User: How can a nanobody grip a site that mixes greasy side chains, exposed backbone and scattered charges across helices, strands and loops? The target is divalent cation tolerance protein.

Target: MLRDDDVVLIVSNAPDTAIARQIAQGLVGQGLAACVNLGAPIVSVYRWQGAVEQAEEIPLTIKTTRGAQEAVVQALGRLHPYEVPEIIVLPVTGGLTAYLDWVREQTRQPASD

Starting nanobody: QVQLQESGGGLVQPGGSLRLSCAASGFTLSDYDMSWVRQAPGEGREWVSYILNKSDYTYYADSVKGRFTIARDNVKNTLYLLMDSLKSDDTAVYYCARVRTGIRPSLKDEKYDVWGQGTQVTVSS

Predicted structure:
Amino acid sequence: MLRDDDVVLIVSNAPDTAIARQIAQGLVGQGLAACVNLGAPIVSVYRWQGAVEQAEEIPLTIKTTRGAQEAVVQALGRLHPYEVPEIIVLPVTGGLTAYLDWVREQTRQPASD
Amino acid sequence: QVQLQESGGGLVQPGGSLRLSCAASGFTLSDYDMSWVRQAPGEGREWVSYILNKSDYTYYADSVKGRFTIARDNVKNTLYLLMDSLKSDDTAVYYCARVRTGIRPSLKDEKYDVWGQGTQVTVSS
Repeated sequence: MLRDDDVVLIVSNAPDTAIARQIAQGLVGQGLAACVNLGAPIVSVYRWQGAVEQAEEIPLTIKTTRGAQEAVVQALGRLHPYEVPEIIVLPVTGGLTAYLDWVREQTRQPASD
Repeated sequence: QVQLQESGGGLVQPGGSLRLSCAASGFTLSDYDMSWVRQAPGEGREWVSYILNKSDYTYYADSVKGRFTIARDNVKNTLYLLMDSLKSDDTAVYYCARVRTGIRPSLKDEKYDVWGQGTQVTVSS
């Protein structure tokens, strides 16, 4: 089935660049993500409380592993200013072996036993 | 009556330090995300710092990161901004602001529902 060292992408959006950068720095600094890409501002269109609204957001693309995935989702829940932030996990079905190995190495959790 | 009252501003030399206080009344500070915002003469408002109610995690604008610290004392119902290594560019009126609650992807221009009156910080040699 799925293995702990399988690479995944986690996508989220932040309300501005400073918050996005600090989230990214926290995830990488804790070894929970190998890399976080901050995108250019996007316009999000959504329905909220019966109305269609729009907002500018900064996309986050988080490269990590299935073994670190739960920790990343929980860290985002603590760090993110939104009440219900966008946090979506996507499987990585392939890529450059050396890059994927690098992601596995950067997110390998130290043994606690 | 919901109010925010800033204090602690003043004149300071470059490299100096100040602590701003923001006393909240009429609501419980820990129920809300809170923010510091400043406005320099002839400029628009600039977001400075943000503290989450759910985790007390903090965020800073690039212009102040590493020099300013936001903190919350829930017993005193007071928000603080500790400002170190002050520069002339930090001269501004500083406001504390309460972040409106709700499920939102957006934290744009209508995100604050309560503002303090502001306190002047002047950094001059």

Expert: It has to cover nonpolar surface while finding partners for the polar groups it buries. All structures and binding effects here are computed from modelled interfaces, not measured. Numbering is sequential along each chain, without an antibody scheme. Substitutions are always in the binder, and each mutant is compared with the parent sequence, the best design so far.

User: What do Y59→R and S106→K do?

Expert: Y59, in CDR2, lies against target I19, Q22, I23 and L79 and hydrogen-bonds to L79's backbone; S106, in CDR3, grazes target A55 and Y82. The pair is predicted to impair binding. No reliable pose emerges, though arginine may suit that largely nonpolar patch poorly.

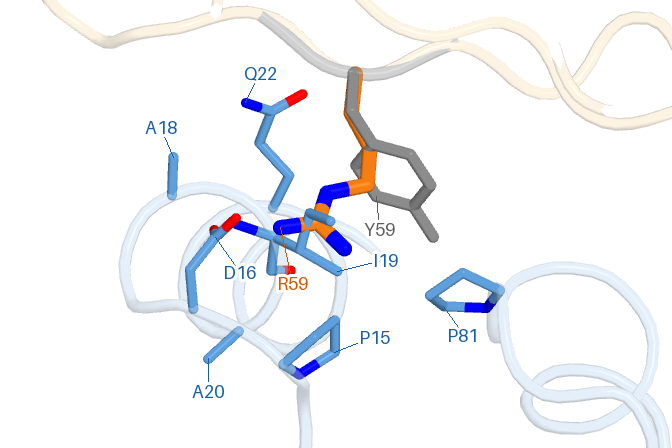
Y59→R overlaid on the parent pose near target I19 and Q22, with the old side chain gray, the new orange and target residues blue. Dashes in these pictures mark polar contacts in a single prediction; the text counts only contacts that most of the models share.

User: And I103→P?

Expert: I103, in CDR3, touches target W48 and V84. Proline is computed to be favorable and enters the parent sequence. It meets target Y46 and W48, while binder R100 and K111 gain salt bridges to target E53. Its ring may fit well against the aromatics.

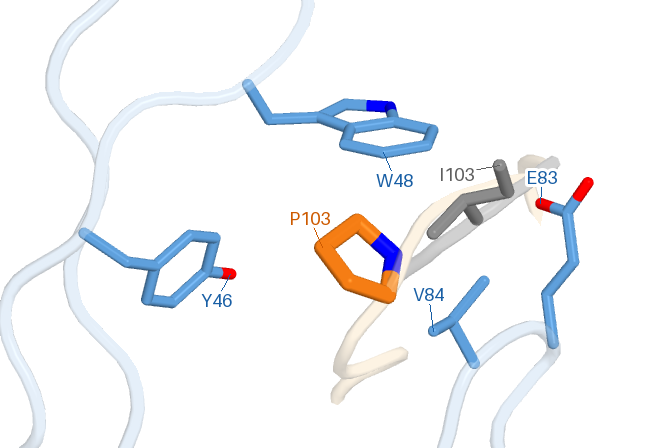
I103→P beside target Y46, W48 and V84.

User: What about Y59→Q, R100→H, P103→M and K111→H?

Expert: These replace the tyrosine on the target's helices, the proline on its aromatics and both partners of its E53. The set is predicted to be very harmful. The pose is uncertain, and no single loss can be blamed.

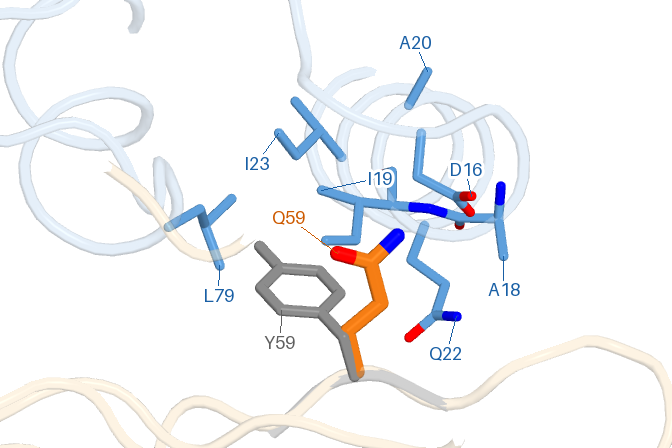
Y59→Q overlaid near target I19, Q22 and L79.

User: D33→Y alone?

Expert: D33, in CDR1, only brushes target P81. Tyrosine is predicted to impair binding severely. Crowding is possible, but there is no dependable pose to explain it.

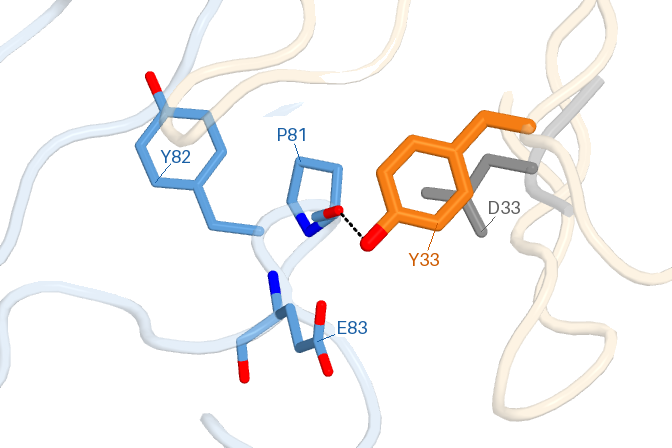
D33→Y near target P81, Y82 and E83.

User: How do L52→G, Y57→R, T101→N and K108→R fare?

Expert: In CDR2, L52 and Y57 both cover target L79, and L52 also meets target P81. In CDR3, T101 skims target W48 and E83, and K108 skims target E56. This mutant is computed to be unfavorable. Its placement is unclear; thinner nonpolar cover may contribute.

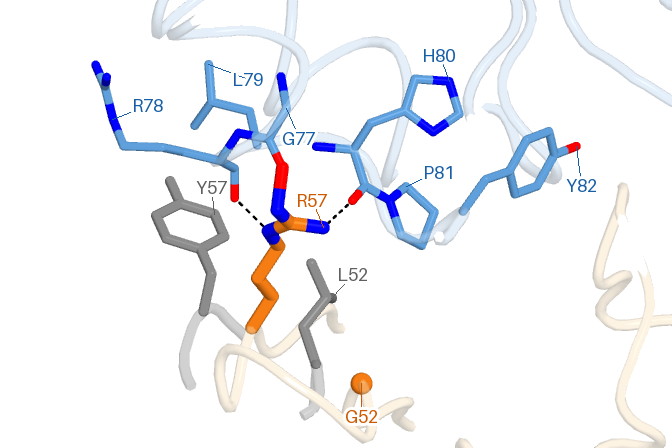
Y57→R and L52→G around target L79 and P81.

User: Y59→N with R100→M?

Expert: Y59 rests on the target's helices, and R100 pairs with target E53. Replacing both is predicted to be very harmful. No clear pose results, but asparagine probably cannot reproduce tyrosine's broad packing, and methionine cannot form a salt bridge.

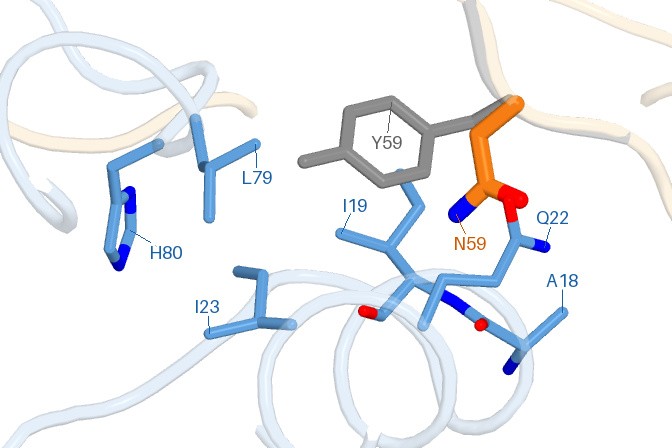
Y59→N overlaid near target I19, I23 and L79.

User: What of Y50→I, Y59→P, T101→V and R104→I?

Expert: Besides the Y59 and T101 contacts, this affects CDR2's Y50, on target P81, and CDR3's R104, which lies along target Y46 and Y82 and pairs with target E57 and E86. The combination is computed to be strongly unfavorable, with no settled pose. Losing two aromatic rings and a charge plausibly disrupts several parts of the interface.

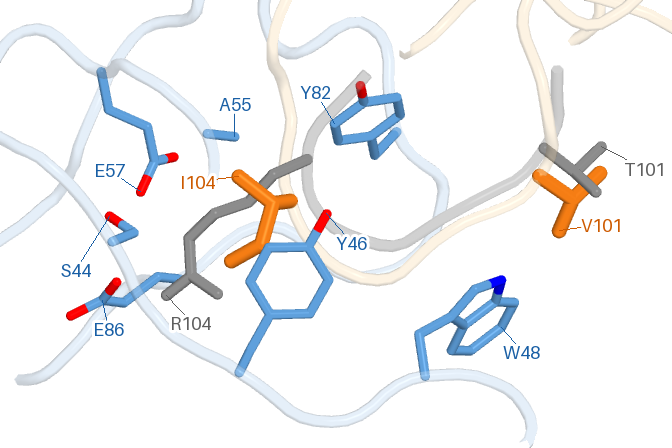
R104→I and T101→V near target Y46, E57 and Y82.

User: Y57→R, Y59→H, R100→K and G102→I?

Expert: Both tyrosines touch target L79, R100 pairs with target E53, and G102's backbone hydrogen-bonds to target E83. The substitutions are predicted to impair binding greatly. The geometry is unresolved; lost tyrosine packing or bulk at the glycine could be responsible.

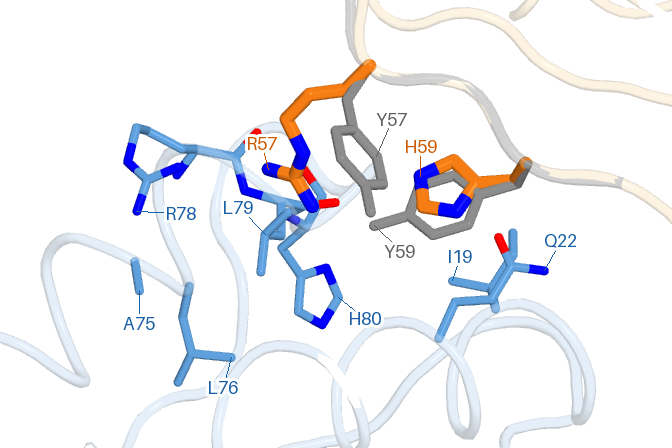
Y59→H and Y57→R overlaid near target I19, R78 and L79.

User: And D33→M, L52→W, Y57→M and P105→Q?

Expert: The original residues line the target's L79, P81 and Y82, with binder P105 on that tyrosine. This mutant is predicted to be highly harmful. Without a trustworthy pose, crowding by tryptophan is only a guess.

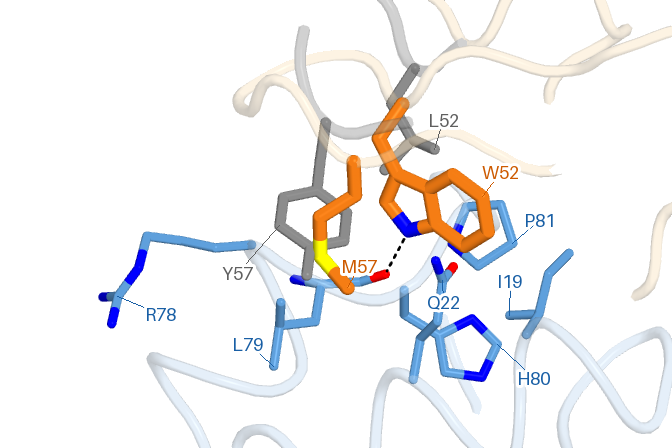
L52→W and Y57→M beside target L79 and P81.

User: What happens with P103→R and P105→V?

Expert: P103 sits on target Y46 and W48, and P105 on target Y82. The pair is predicted to be harmless but no help, so the parent sequence stays. Arginine keeps the target W48 contact and valine the Y82 contact. Both salt bridges to target E53 disappear, suggesting they are dispensable.

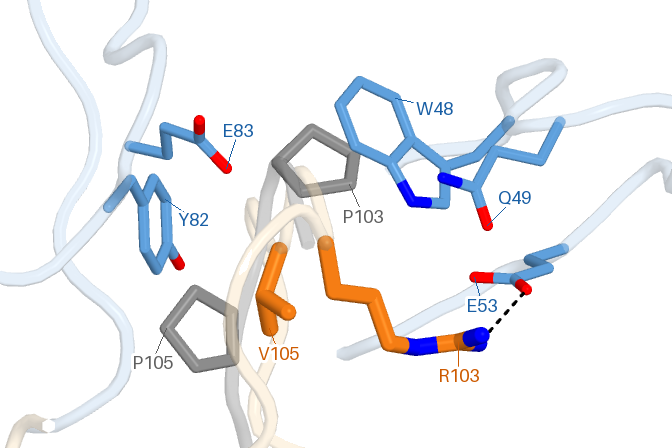
P103→R and P105→V near target W48 and Y82, with the parent overlaid on the new pose.

User: How about R104→I and L107→K?

Expert: R104 spans the target's tyrosines and glutamates, while L107, also in CDR3, rests on target P15 and D16. Changing both is computed to be strongly unfavorable. The pose is in doubt, but isoleucine cannot keep the salt bridges, and lysine may bring charge where nonpolar packing is preferred.

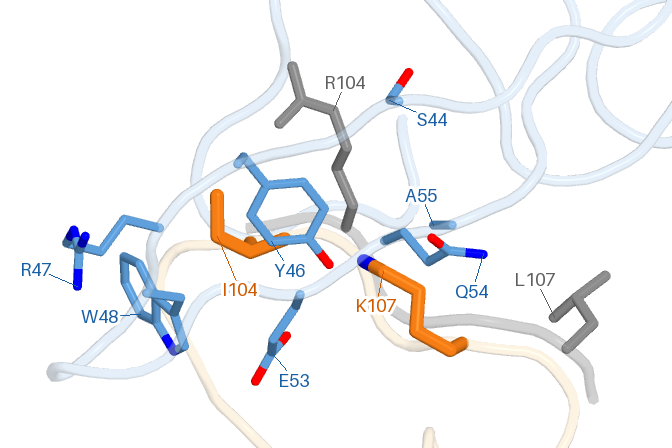
R104→I and L107→K overlaid near target Y46, W48 and A55.

User: Suppose P103→R and P105→V come with D31→S and K111→G?

Expert: The prolines touch target Y46, W48 and Y82, D31 in CDR1 has no steady partner, and K111 pairs with target E53. Together the four are computed to be strongly favorable, and all join the parent sequence. R103 touches target W48 and makes a backbone-to-backbone hydrogen bond with target E83, while V105 covers target P81 and Y82. Since the two proline substitutions are neutral by themselves, S31, G111 or both probably contribute. Neither holds a steady target contact, so the effect may be indirect, perhaps through loop shape.

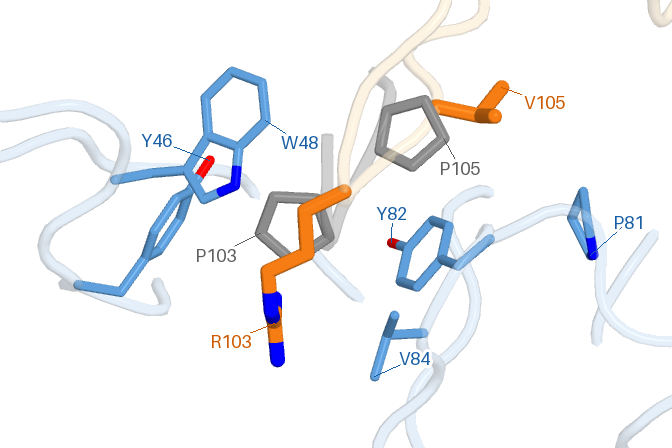
P103→R and P105→V beside target W48, P81 and Y82.

User: What do L29→I, Y57→T, R103→P and V105→P do?

Expert: L29, in CDR1, makes no lasting contact, Y57 covers target L79, and R103 and V105 hold the contacts just described. This mutant is predicted to impair binding sharply. I29 remains unengaged and T57 only grazes target R78 and L79. The prolines meet the target's aromatics but give up the E83 hydrogen bond and P81 contact. Several small losses may add up.

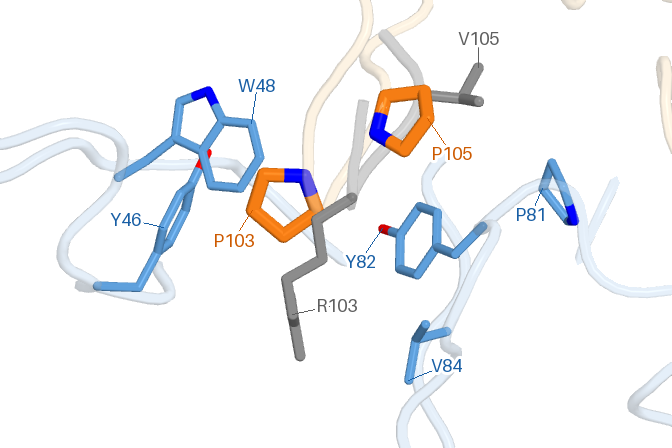
R103→P and V105→P beside target Y46, W48 and Y82.

User: K54→N with R103→D?

Expert: K54, in CDR2, hydrogen-bonds to the backbone of target G77, H80 and Y82 and leans on R78; binder R103 engages target W48 and E83. The pair is predicted to be very harmful. N54 merely brushes target R78, and D103 keeps target W48 without the backbone bond. Asparagine is probably too short to reach the carbonyls at the helix end, and aspartate may be repelled by target E83.

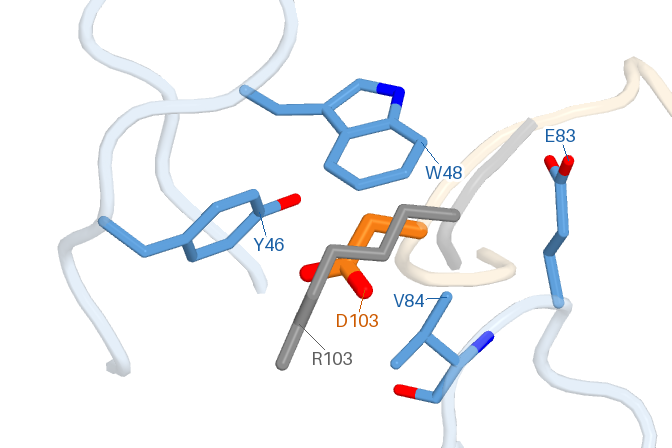
R103→D near target W48 and E83.

User: And Y59→R by itself?

Expert: Y59 still covers target I19, Q22 and I23 and bonds to the backbone of target L79. Arginine is computed to be strongly unfavorable. No firm pose is available, but this isolates position 59, which seems to need tyrosine's combination of a flat ring and a hydroxyl.

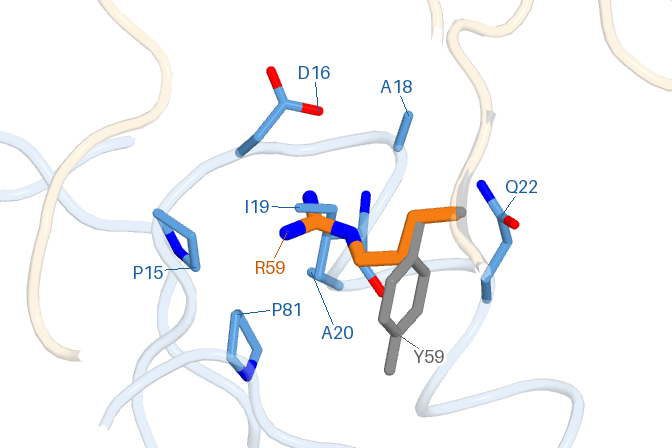
Y59→R overlaid near target I19, Q22 and P81.

User: What about R104→N and V105→L?

Expert: R104 lies along target Y46 and Y82 and pairs with target E57; V105 covers target P81 and Y82. These substitutions are predicted to impair binding greatly. L105 keeps valine's partners and N104 keeps both tyrosines, but target E57 is released. The lost salt bridge is the likelier cause, though leucine's bulk cannot be excluded.

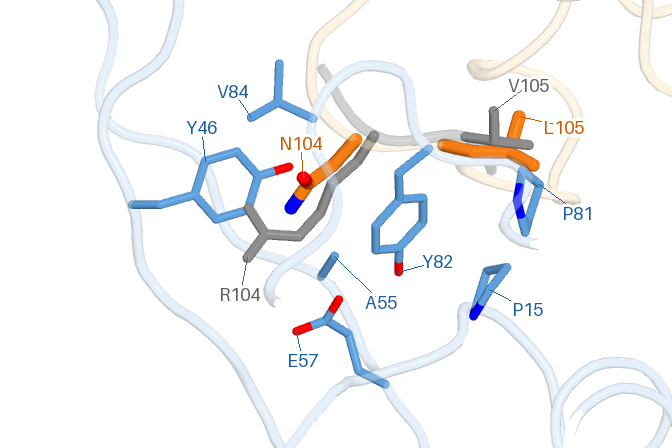
R104→N and V105→L near target Y46, E57, P81 and Y82.

User: Y57→V with R103→F?

Expert: Y57 rests on target L79, and R103 meets target W48 and the backbone of E83. The pair is predicted to improve binding, and both enter the parent sequence. V57 retains target L79. F103 gives up the backbone bond but covers both target Y46 and W48. Nearby, R104 gains target A55, and L107 trades target D16 for P15. Aromatic packing is a plausible reason, although neither substitution is isolated.

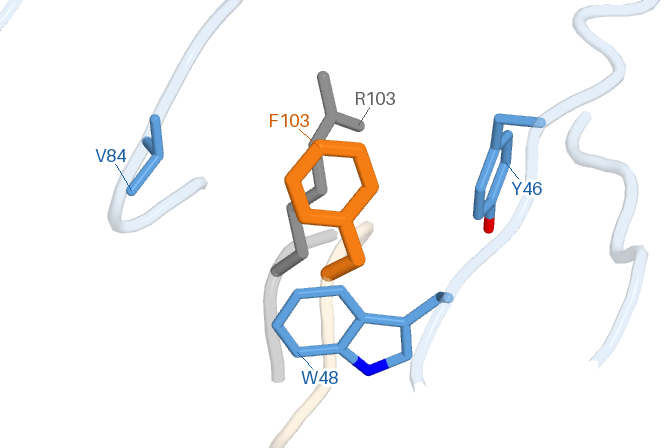
R103→F beside target Y46, W48 and V84.

User: And V57→T with F103→P?

Expert: V57 touches target L79, and F103 the target's two aromatics. This mutant is computed to be unfavorable. Both new residues keep those partners, and T57 adds a hydrogen bond to the backbone of target R78, while the shifts at R104 and L107 reverse. A smaller ring at 103 or a polar group beside target L79 may cost more than that bond returns.

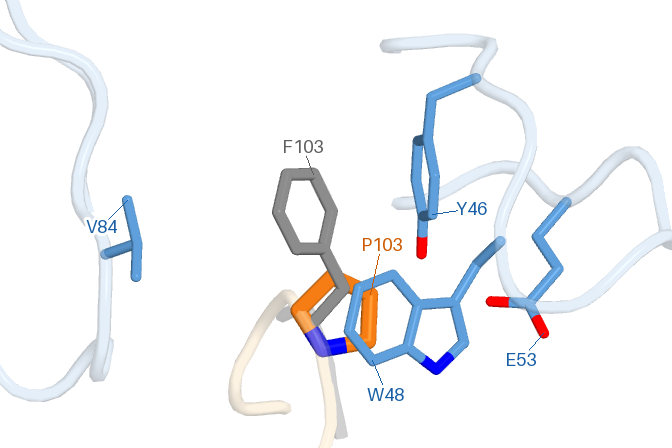
F103→P beside target Y46 and W48.

User: Which design is best overall?

Expert: The one carrying D31→S, Y57→V, I103→F, P105→V and K111→G relative to the start. Together these are predicted to improve binding greatly, and the interface is modelled with confidence.

Final nanobody: QVQLQESGGGLVQPGGSLRLSCAASGFTLSSYDMSWVRQAPGEGREWVSYILNKSDVTYYADSVKGRFTIARDNVKNTLYLLMDSLKSDDTAVYYCARVRTGFRVSLKDEGYDVWGQGTQVTVSS

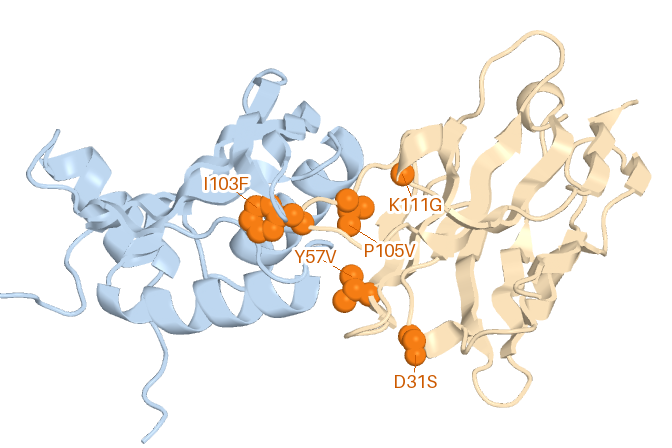
The whole final complex, with the target pale blue, the binder pale orange and side chains that differ from the start as orange spheres.

User: So what does this target want from a binder?

Expert: In CDR2, the predictions favor tyrosine at 59 against the target's helices, lysine at 54 reaching its exposed backbone, and nonpolar cover of target L79 and P81 from binder positions 50, 52 and 57, with valine sufficient at 57. In CDR3, they favor phenylalanine at 103 on target Y46 and W48, arginine at 104 paired with target E57, valine at 105 on target P81 and Y82, and leucine at 107 on target P15 and I19. Small residues at 31 and 111 accompany a large gain, while salt bridges to target E53 appear optional.

The predictions argue most directly against arginine at 59 and tyrosine at 33, and every mutant lacking Y59 fares worse. Shortening K54, removing R104's charge and putting polar residues at 57 also look unwise, though that evidence comes from combined substitutions.